# Tuning a minibinder against a YlbF family regulator

The surface this binder covers is a stretch of helices on a YlbF family regulator, where methionines, leucines and aromatic rings lie among polar and charged side chains.

Target sequence: MDIIDKAKELGNMLKESQQMANLKKAEETLMQDDKGKGFLNDLYMLQQEMSDAMSETTDKSVIEDINNRYSLKQNEVLSYEVTRSYFEAKGNFDKLMKQINDVIMYSLTGQEPCSDDNCSSCGCGCDH

The starting design, our first lead, is an 83-residue minibinder that meets this surface with three helices.

Starting sequence: SQEDRNVRAFLHGSPNQEEVLEKKTAVGRELARKIAELPPDSPEAIEAREILAIIINMMEGIIRLQGASPEHKEALAEFKAAQ

Predicted starting complex, target first:
Amino acid sequence: MDIIDKAKELGNMLKESQQMANLKKAEETLMQDDKGKGFLNDLYMLQQEMSDAMSETTDKSVIEDINNRYSLKQNEVLSYEVTRSYFEAKGNFDKLMKQINDVIMYSLTGQEPCSDDNCSSCGCGCDH
Amino acid sequence: SQEDRNVRAFLHGSPNQEEVLEKKTAVGRELARKIAELPPDSPEAIEAREILAIIINMMEGIIRLQGASPEHKEALAEFKAAQ
């Protein structure tokens, strides 16, 4: 069995994980929910507006207005059950992916993983 | 629908998120240079700090929901230190 075969096995186990199942269910629920979709579409449009504004100028009042509207909409996303549940499920899946990556990096370097919060302050990684 | 496409792009890491962070990083570096070069009490330095604080907040918001590359996270730490 070669290294590609092992990677395929890991991918299949990820597909069957509870974290993947939860994330897929949360996404399906979100895509059926008009209110949740509206909130995320608003965030998407605000990101486009941010990108356009930053290409033109750094007028403080413009940048501040866009940031305030983004923050308010983000709070709606995090307060609404359907959208909040998606990002909670995504966070849980991301934690699983981090655990897998940490195991792989430990096997490559011999260094035990640090908390992700402090990775740069711990000096983790190959030589840096 | 267009809304569905927009929502899926947001959830699955659209190229726009990376572009927005890259543009903010570029602007943030210019502001950090101004802060380092100008007299701290000058109106230009004060405004640069105010705008940089807004840039920091925007980057934090994007990273909270969508994540970011190590490069963009490092830039964010650089900007906070320049405050």

Nothing here is measured: the structures are computed, and each effect on binding reflects a structure prediction model's assessment of the interface. Every mutant is built on the current lead and compared with it, and only improvements carry forward. Residues belong to the binder unless marked as the target's.

## K to M at position 23

This helix 2 replacement leaves predicted affinity about the same. K23 hydrogen-bonds to target S51 and S55, whereas methionine simply rests against the latter, so those bonds appear dispensable.

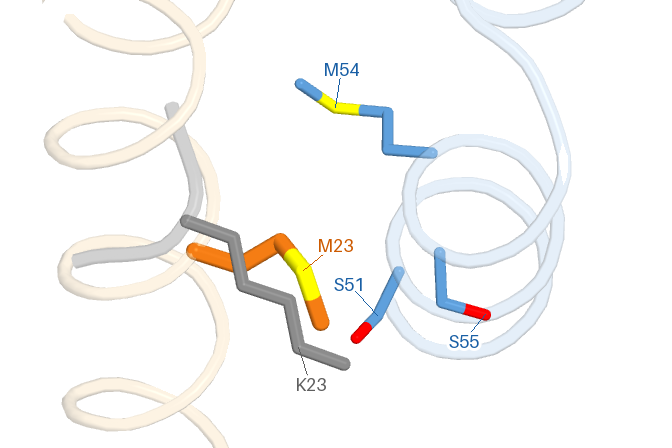
K (gray) becomes M (orange) at position 23, beside target S51, M54 and S55 (blue). Throughout, dashed lines are the polar contacts of just the one model drawn; the text goes by what most predictions agree on, which may be fewer bonds.

## F to H at position 10, N to D at position 57

Together, these replacements are predicted to diminish binding. On helix 1, F10 nestles among target L40, L43, Y44, Q47 and F87; the smaller, more polar histidine keeps only L43. On helix 3, D57 preserves asparagine's hydrogen bond to target N67. Lost hydrophobic contact is the likelier cause, though this pair cannot establish that.

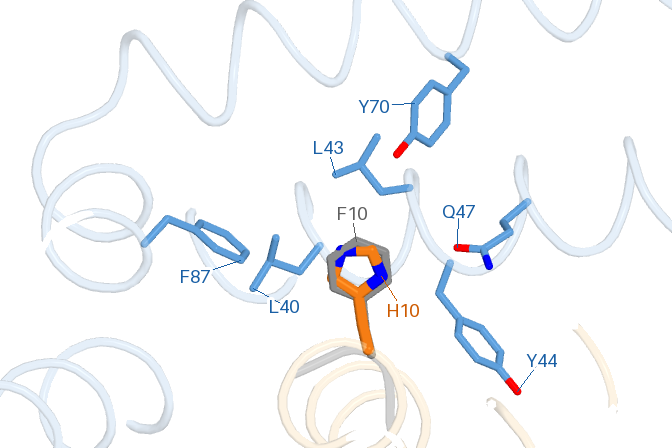
F becomes H at position 10, among target L40, L43, Y44 and F87.

## N to D at position 57

Alone, the aspartate has little effect on predicted affinity. The bond to target N67 survives, as either side chain can accept a hydrogen bond. This points to H10 as the previous mutant's problem.

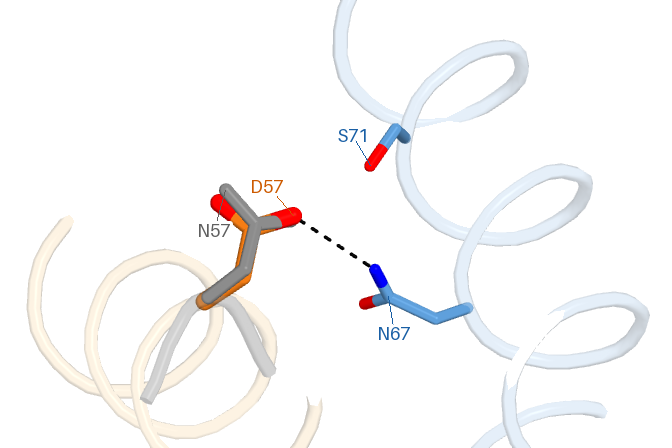
N becomes D at position 57, near target N67 and S71.

## K to Y at position 23

Predicted affinity holds steady with tyrosine. Like methionine, it trades lysine's hydrogen bonds for contact with target S55, while neighboring K24 picks up a bond to target S51.

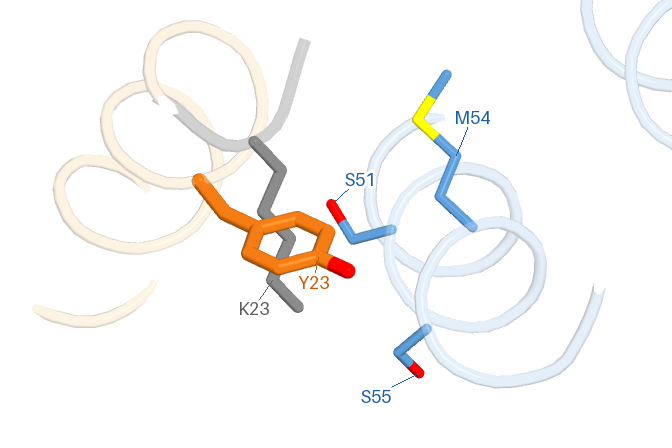
K becomes Y at position 23, beside target S51, M54 and S55.

## Q to M at position 66

This helix 3 replacement is predicted to leave binding much as it is. A hydrogen bond to target Q47 gives way to contact with target F87 and a backbone bond to target K90. F10 meanwhile loses touch with that same F87, so gains and losses may cancel.

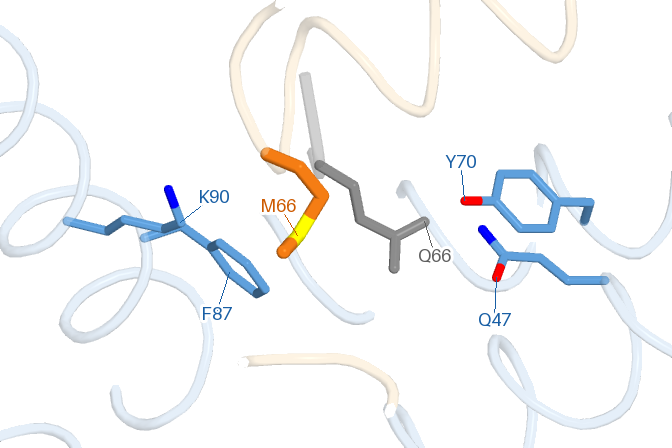
Q becomes M at position 66, near target Q47, F87 and K90.

## L to V at position 11

Shortening this helix 1 side chain hardly moves predicted affinity. Leucine reaches target E27, L30, L40 and Y86, and valine only Y86. The contacts do not explain why so much loss is tolerated.

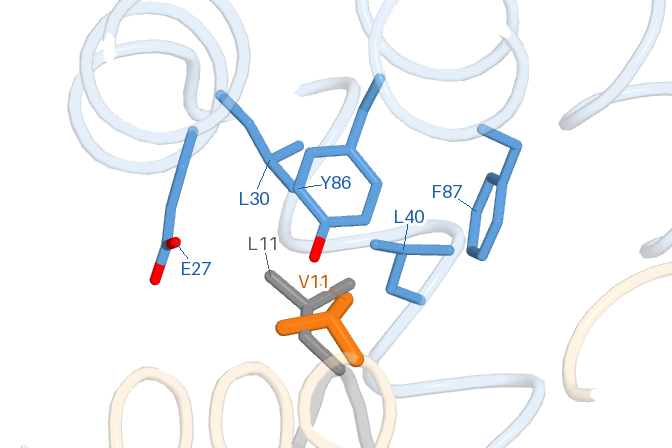
L becomes V at position 11, among target E27, L30, L40 and Y86.

## D to S at position 4

With serine early in helix 1, predicted affinity is essentially unchanged. Contact with target M31 disappears, but the salt bridge to target K37 becomes a hydrogen bond, which may be enough.

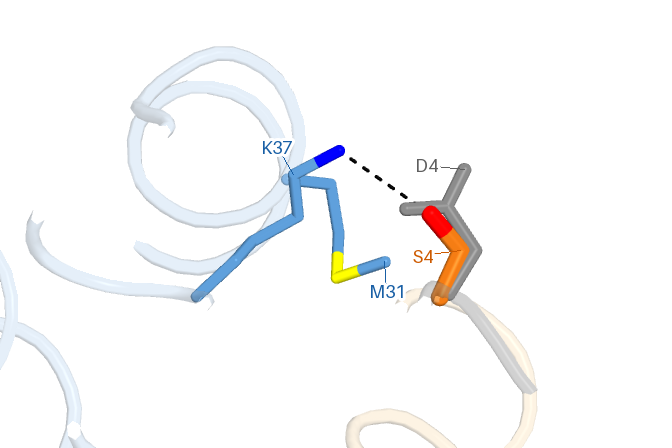
D becomes S at position 4, beside target M31 and K37.

## N to Q at position 16, Q to L at position 17

This helix 2 pair is predicted to boost binding, and the mutant becomes the current lead. Local contacts offer no clear reason: N16 hydrogen-bonds to target Y44 and touches target Q48, while Q16 only grazes both. Position 17 merely brushes target Q47 before and after.

Farther off, L11 gains contact with target F87 and N57 bonds to target S71, suggesting a small shift in how the binder sits. Neither replacement can be credited alone.

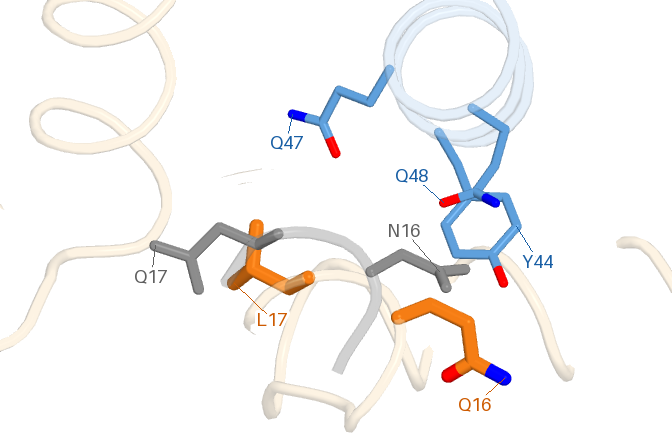
N becomes Q at position 16 and Q becomes L at position 17, near target Y44, Q47 and Q48.

## K to S at position 23

Serine yields about the same predicted affinity as the new lead. It gives up the hydrogen bond to target S55 and scarcely reaches target S51 and M54, again suggesting a permissive position.

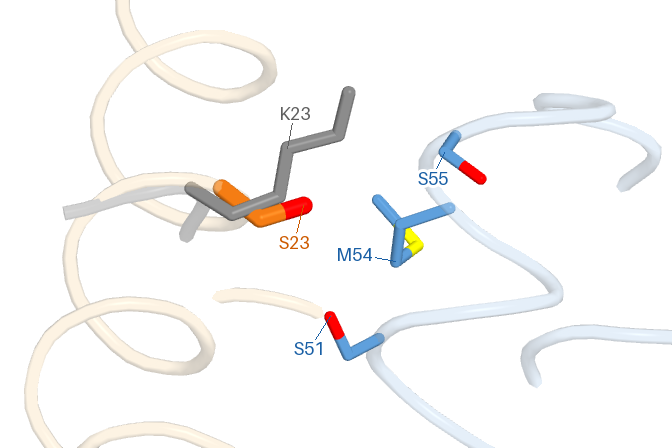
K becomes S at position 23, beside target S51, M54 and S55.

## F to N at position 10, Q to H at position 66

Predicted affinity is far lower for this mutant. The F10 ring's broad contacts shrink to a hydrogen bond with the backbone of target L40. H66 exchanges the bond to target Q47 for a backbone bond to target K90. The tolerated M66 makes that exchange too, so suspicion falls mainly on the small, polar N10 facing a greasy patch, although it is not tested alone.

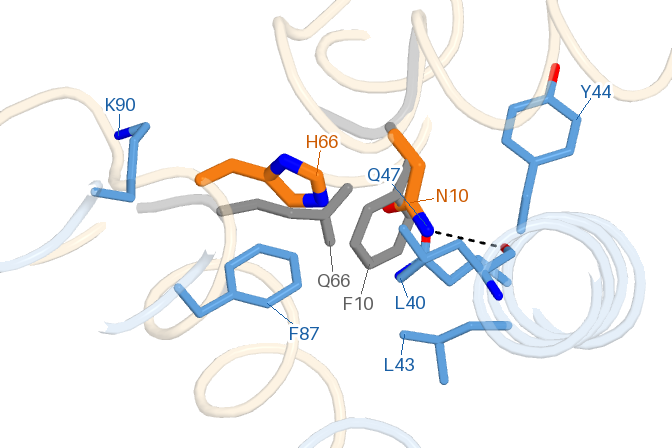
F becomes N at position 10 and Q becomes H at position 66, near target L40, Q47, F87 and K90.

## R to N at position 8, L to Y at position 65

These replacements are predicted to diminish binding. On helix 1, N8 loses arginine's salt bridge to target E27 and most of its contact with target M31. On helix 3, Y65 retains leucine's partners, target Q74 and F87, bonds to the former and reaches target L43. However, F10 loses target F87. The missing charge, crowding by tyrosine, or both could be responsible.

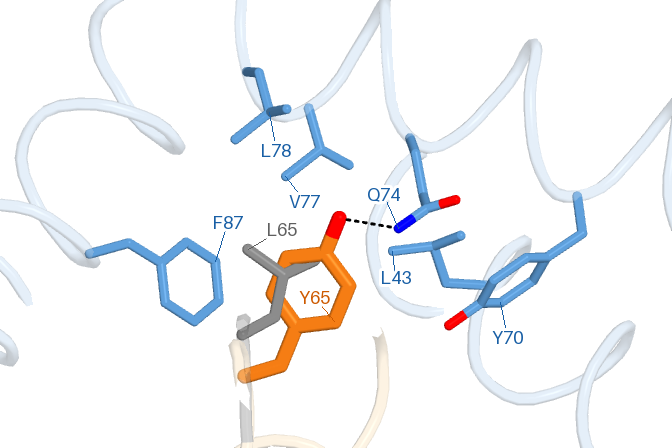
L becomes Y at position 65, among target L43, Q74 and F87.

## G to Q at position 61

Predicted affinity is higher with glutamine, which joins the current lead. Glycine offers only a backbone hydrogen bond to target Q74. Glutamine keeps it, bonds to target N67 and S71, and lies along target Y70, S71 and Q74, while N57 gives up its bond to that serine.

A long amide probably suits this polar stretch because it both fills space and supplies bonding partners. Replacing flexible glycine may also steady helix 3.

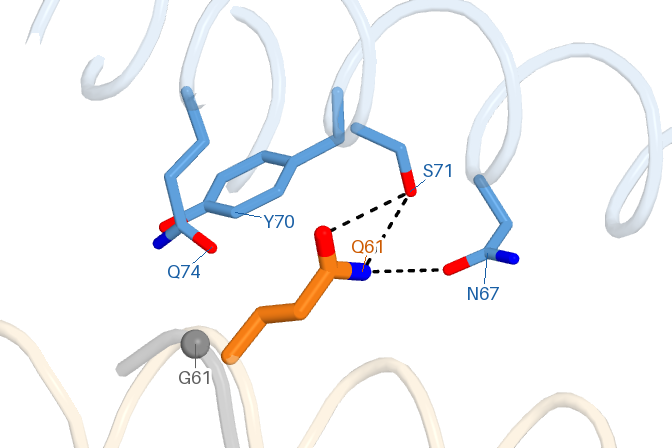
G becomes Q at position 61, beside target N67, Y70, S71 and Q74.

## I to Y at position 51, I to Y at position 54

Two tyrosines on helix 3 lower predicted affinity. Y51 keeps target K60, adds target I63 and bonds to the backbone of target T58. Y54 retains target I63 and E64 but swaps target N67 for K60.

Elsewhere, K23 and E50 lose contacts, and E30 approaches the like-charged target E56, although K34 gains a salt bridge there. The bulky rings may disturb the fit, but their separate effects are unknown.

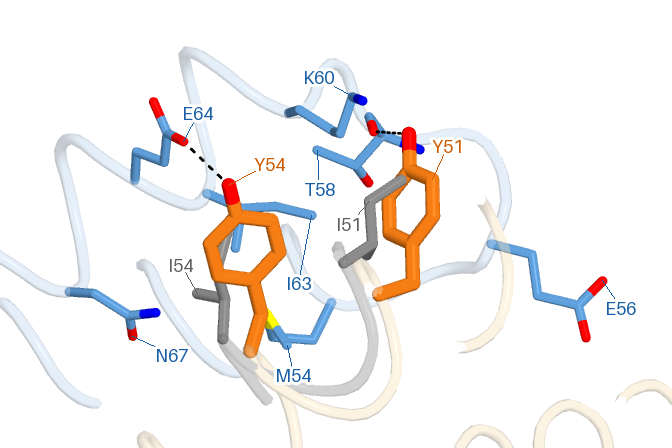
I becomes Y at positions 51 and 54, near target T58, K60, I63, E64 and N67.

## E to R at position 30

Reversing this helix 2 charge leaves predicted affinity level. Glutamate has no consistent partner and arginine only skims target T58, as befits a peripheral position.

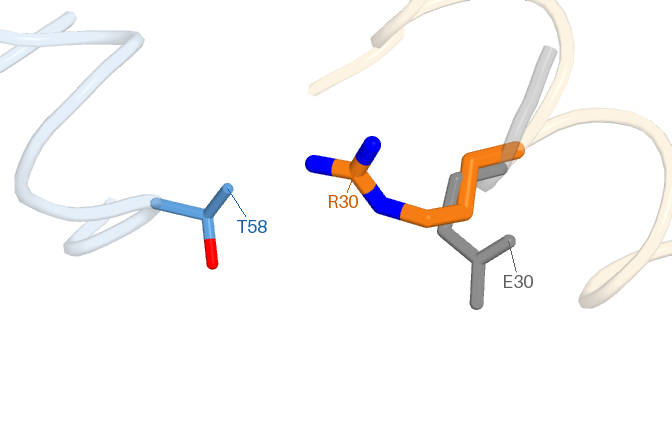
E becomes R at position 30, near target T58.

## L to Y at position 11

Tyrosine here is predicted to diminish binding. It abandons leucine's contacts with target E27, L30, L40, Y86 and F87, and just grazes target K90. Since the smaller valine is tolerated, the ring is probably too large for this niche.

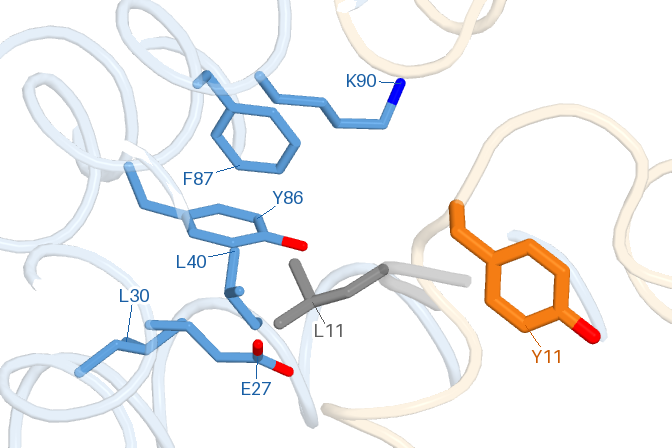
L becomes Y at position 11, near target L30, L40, Y86, F87 and K90.

## E to D at position 50

Little changes in predicted affinity with a shorter acid on helix 3. Aspartate no longer lies against target K60 but keeps the salt bridge, so the extra length seems unnecessary.

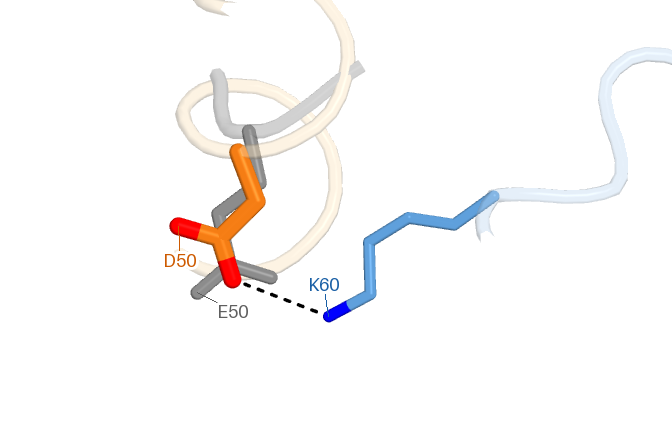
E becomes D at position 50, beside target K60.

## K to L at position 24

This helix 2 replacement is predicted to boost binding and enters the current lead. Both side chains touch target M54, but nonpolar leucine is plausibly a better match for methionine. The helix may also settle more snugly: Q16 now touches and hydrogen-bonds to target Q47, and V20 gains target M50.

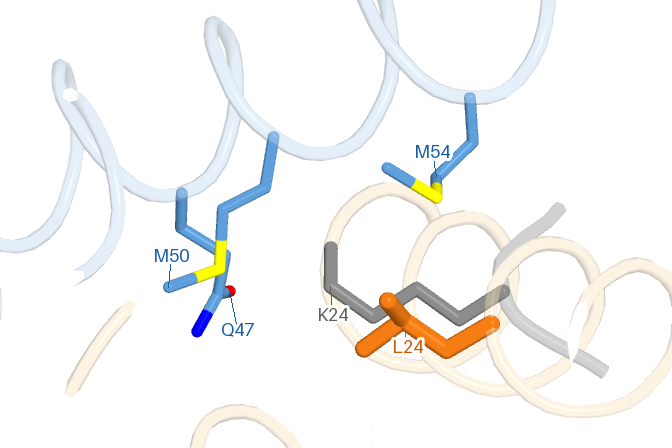
K becomes L at position 24, near target Q47, M50 and M54.

## L to I at position 11

Isoleucine makes no appreciable difference to predicted affinity, so leucine stays. It loses target L40 but keeps target E27, L30 and Y86, consistent with a niche that accepts modest aliphatic side chains.

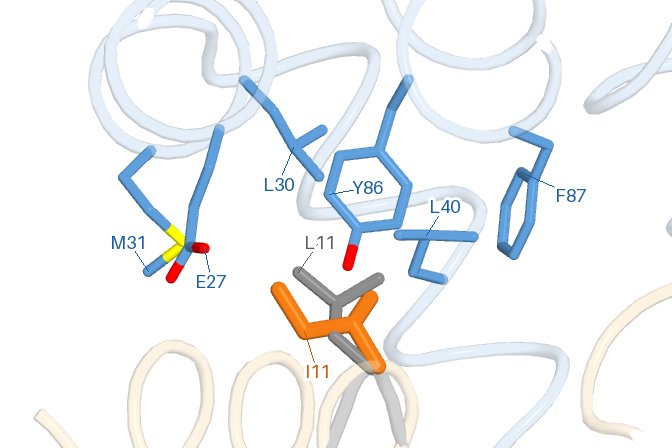
L becomes I at position 11, among target E27, L30, L40 and Y86.

## The resulting design

The best design carries N to Q at position 16, Q to L at position 17, K to L at position 24 and G to Q at position 61. Its predicted affinity is far higher than the starting design's, and its interface is modelled with confidence.

Final sequence: SQEDRNVRAFLHGSPQLEEVLEKLTAVGRELARKIAELPPDSPEAIEAREILAIIINMMEQIIRLQGASPEHKEALAEFKAAQ

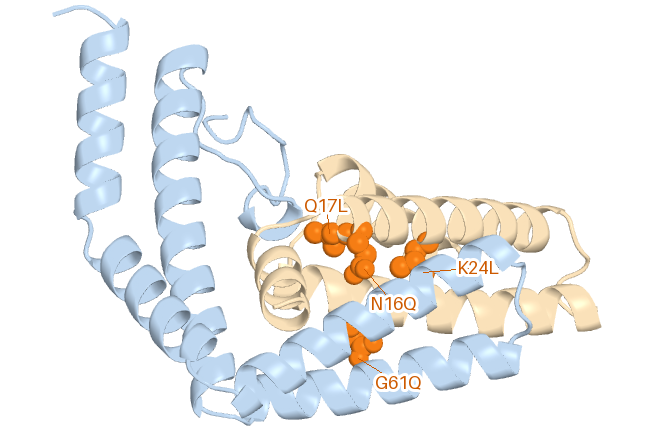
The final complex shows the target in pale blue and the binder in pale orange, with replaced side chains as orange spheres.

## What this target wants

On helix 1, the predictions favor phenylalanine at position 10 against target L40, L43, Y44 and F87, next to an aliphatic residue at position 11, where L, V and I all serve. R8 and its salt bridge to target E27 seem worth keeping, though that evidence comes from a double mutant.

On helix 2, they favor leucine at position 24 against target M54, plus Q16 and L17 taken as a pair. On helix 3, they favor glutamine at position 61, reaching target N67 and S71. Around it, I51, I54, M58 and L65 provide nonpolar contact, although M58 is never varied.

Positions 4, 23, 30, 50, 57 and 66 tolerate the single replacements tried, so a modelled hydrogen bond is not necessarily an important one. The predictions argue against tyrosine at position 11 and more polar residues at position 10, and, less certainly, against tyrosines in place of the aliphatic side chains at positions 51, 54 and 65.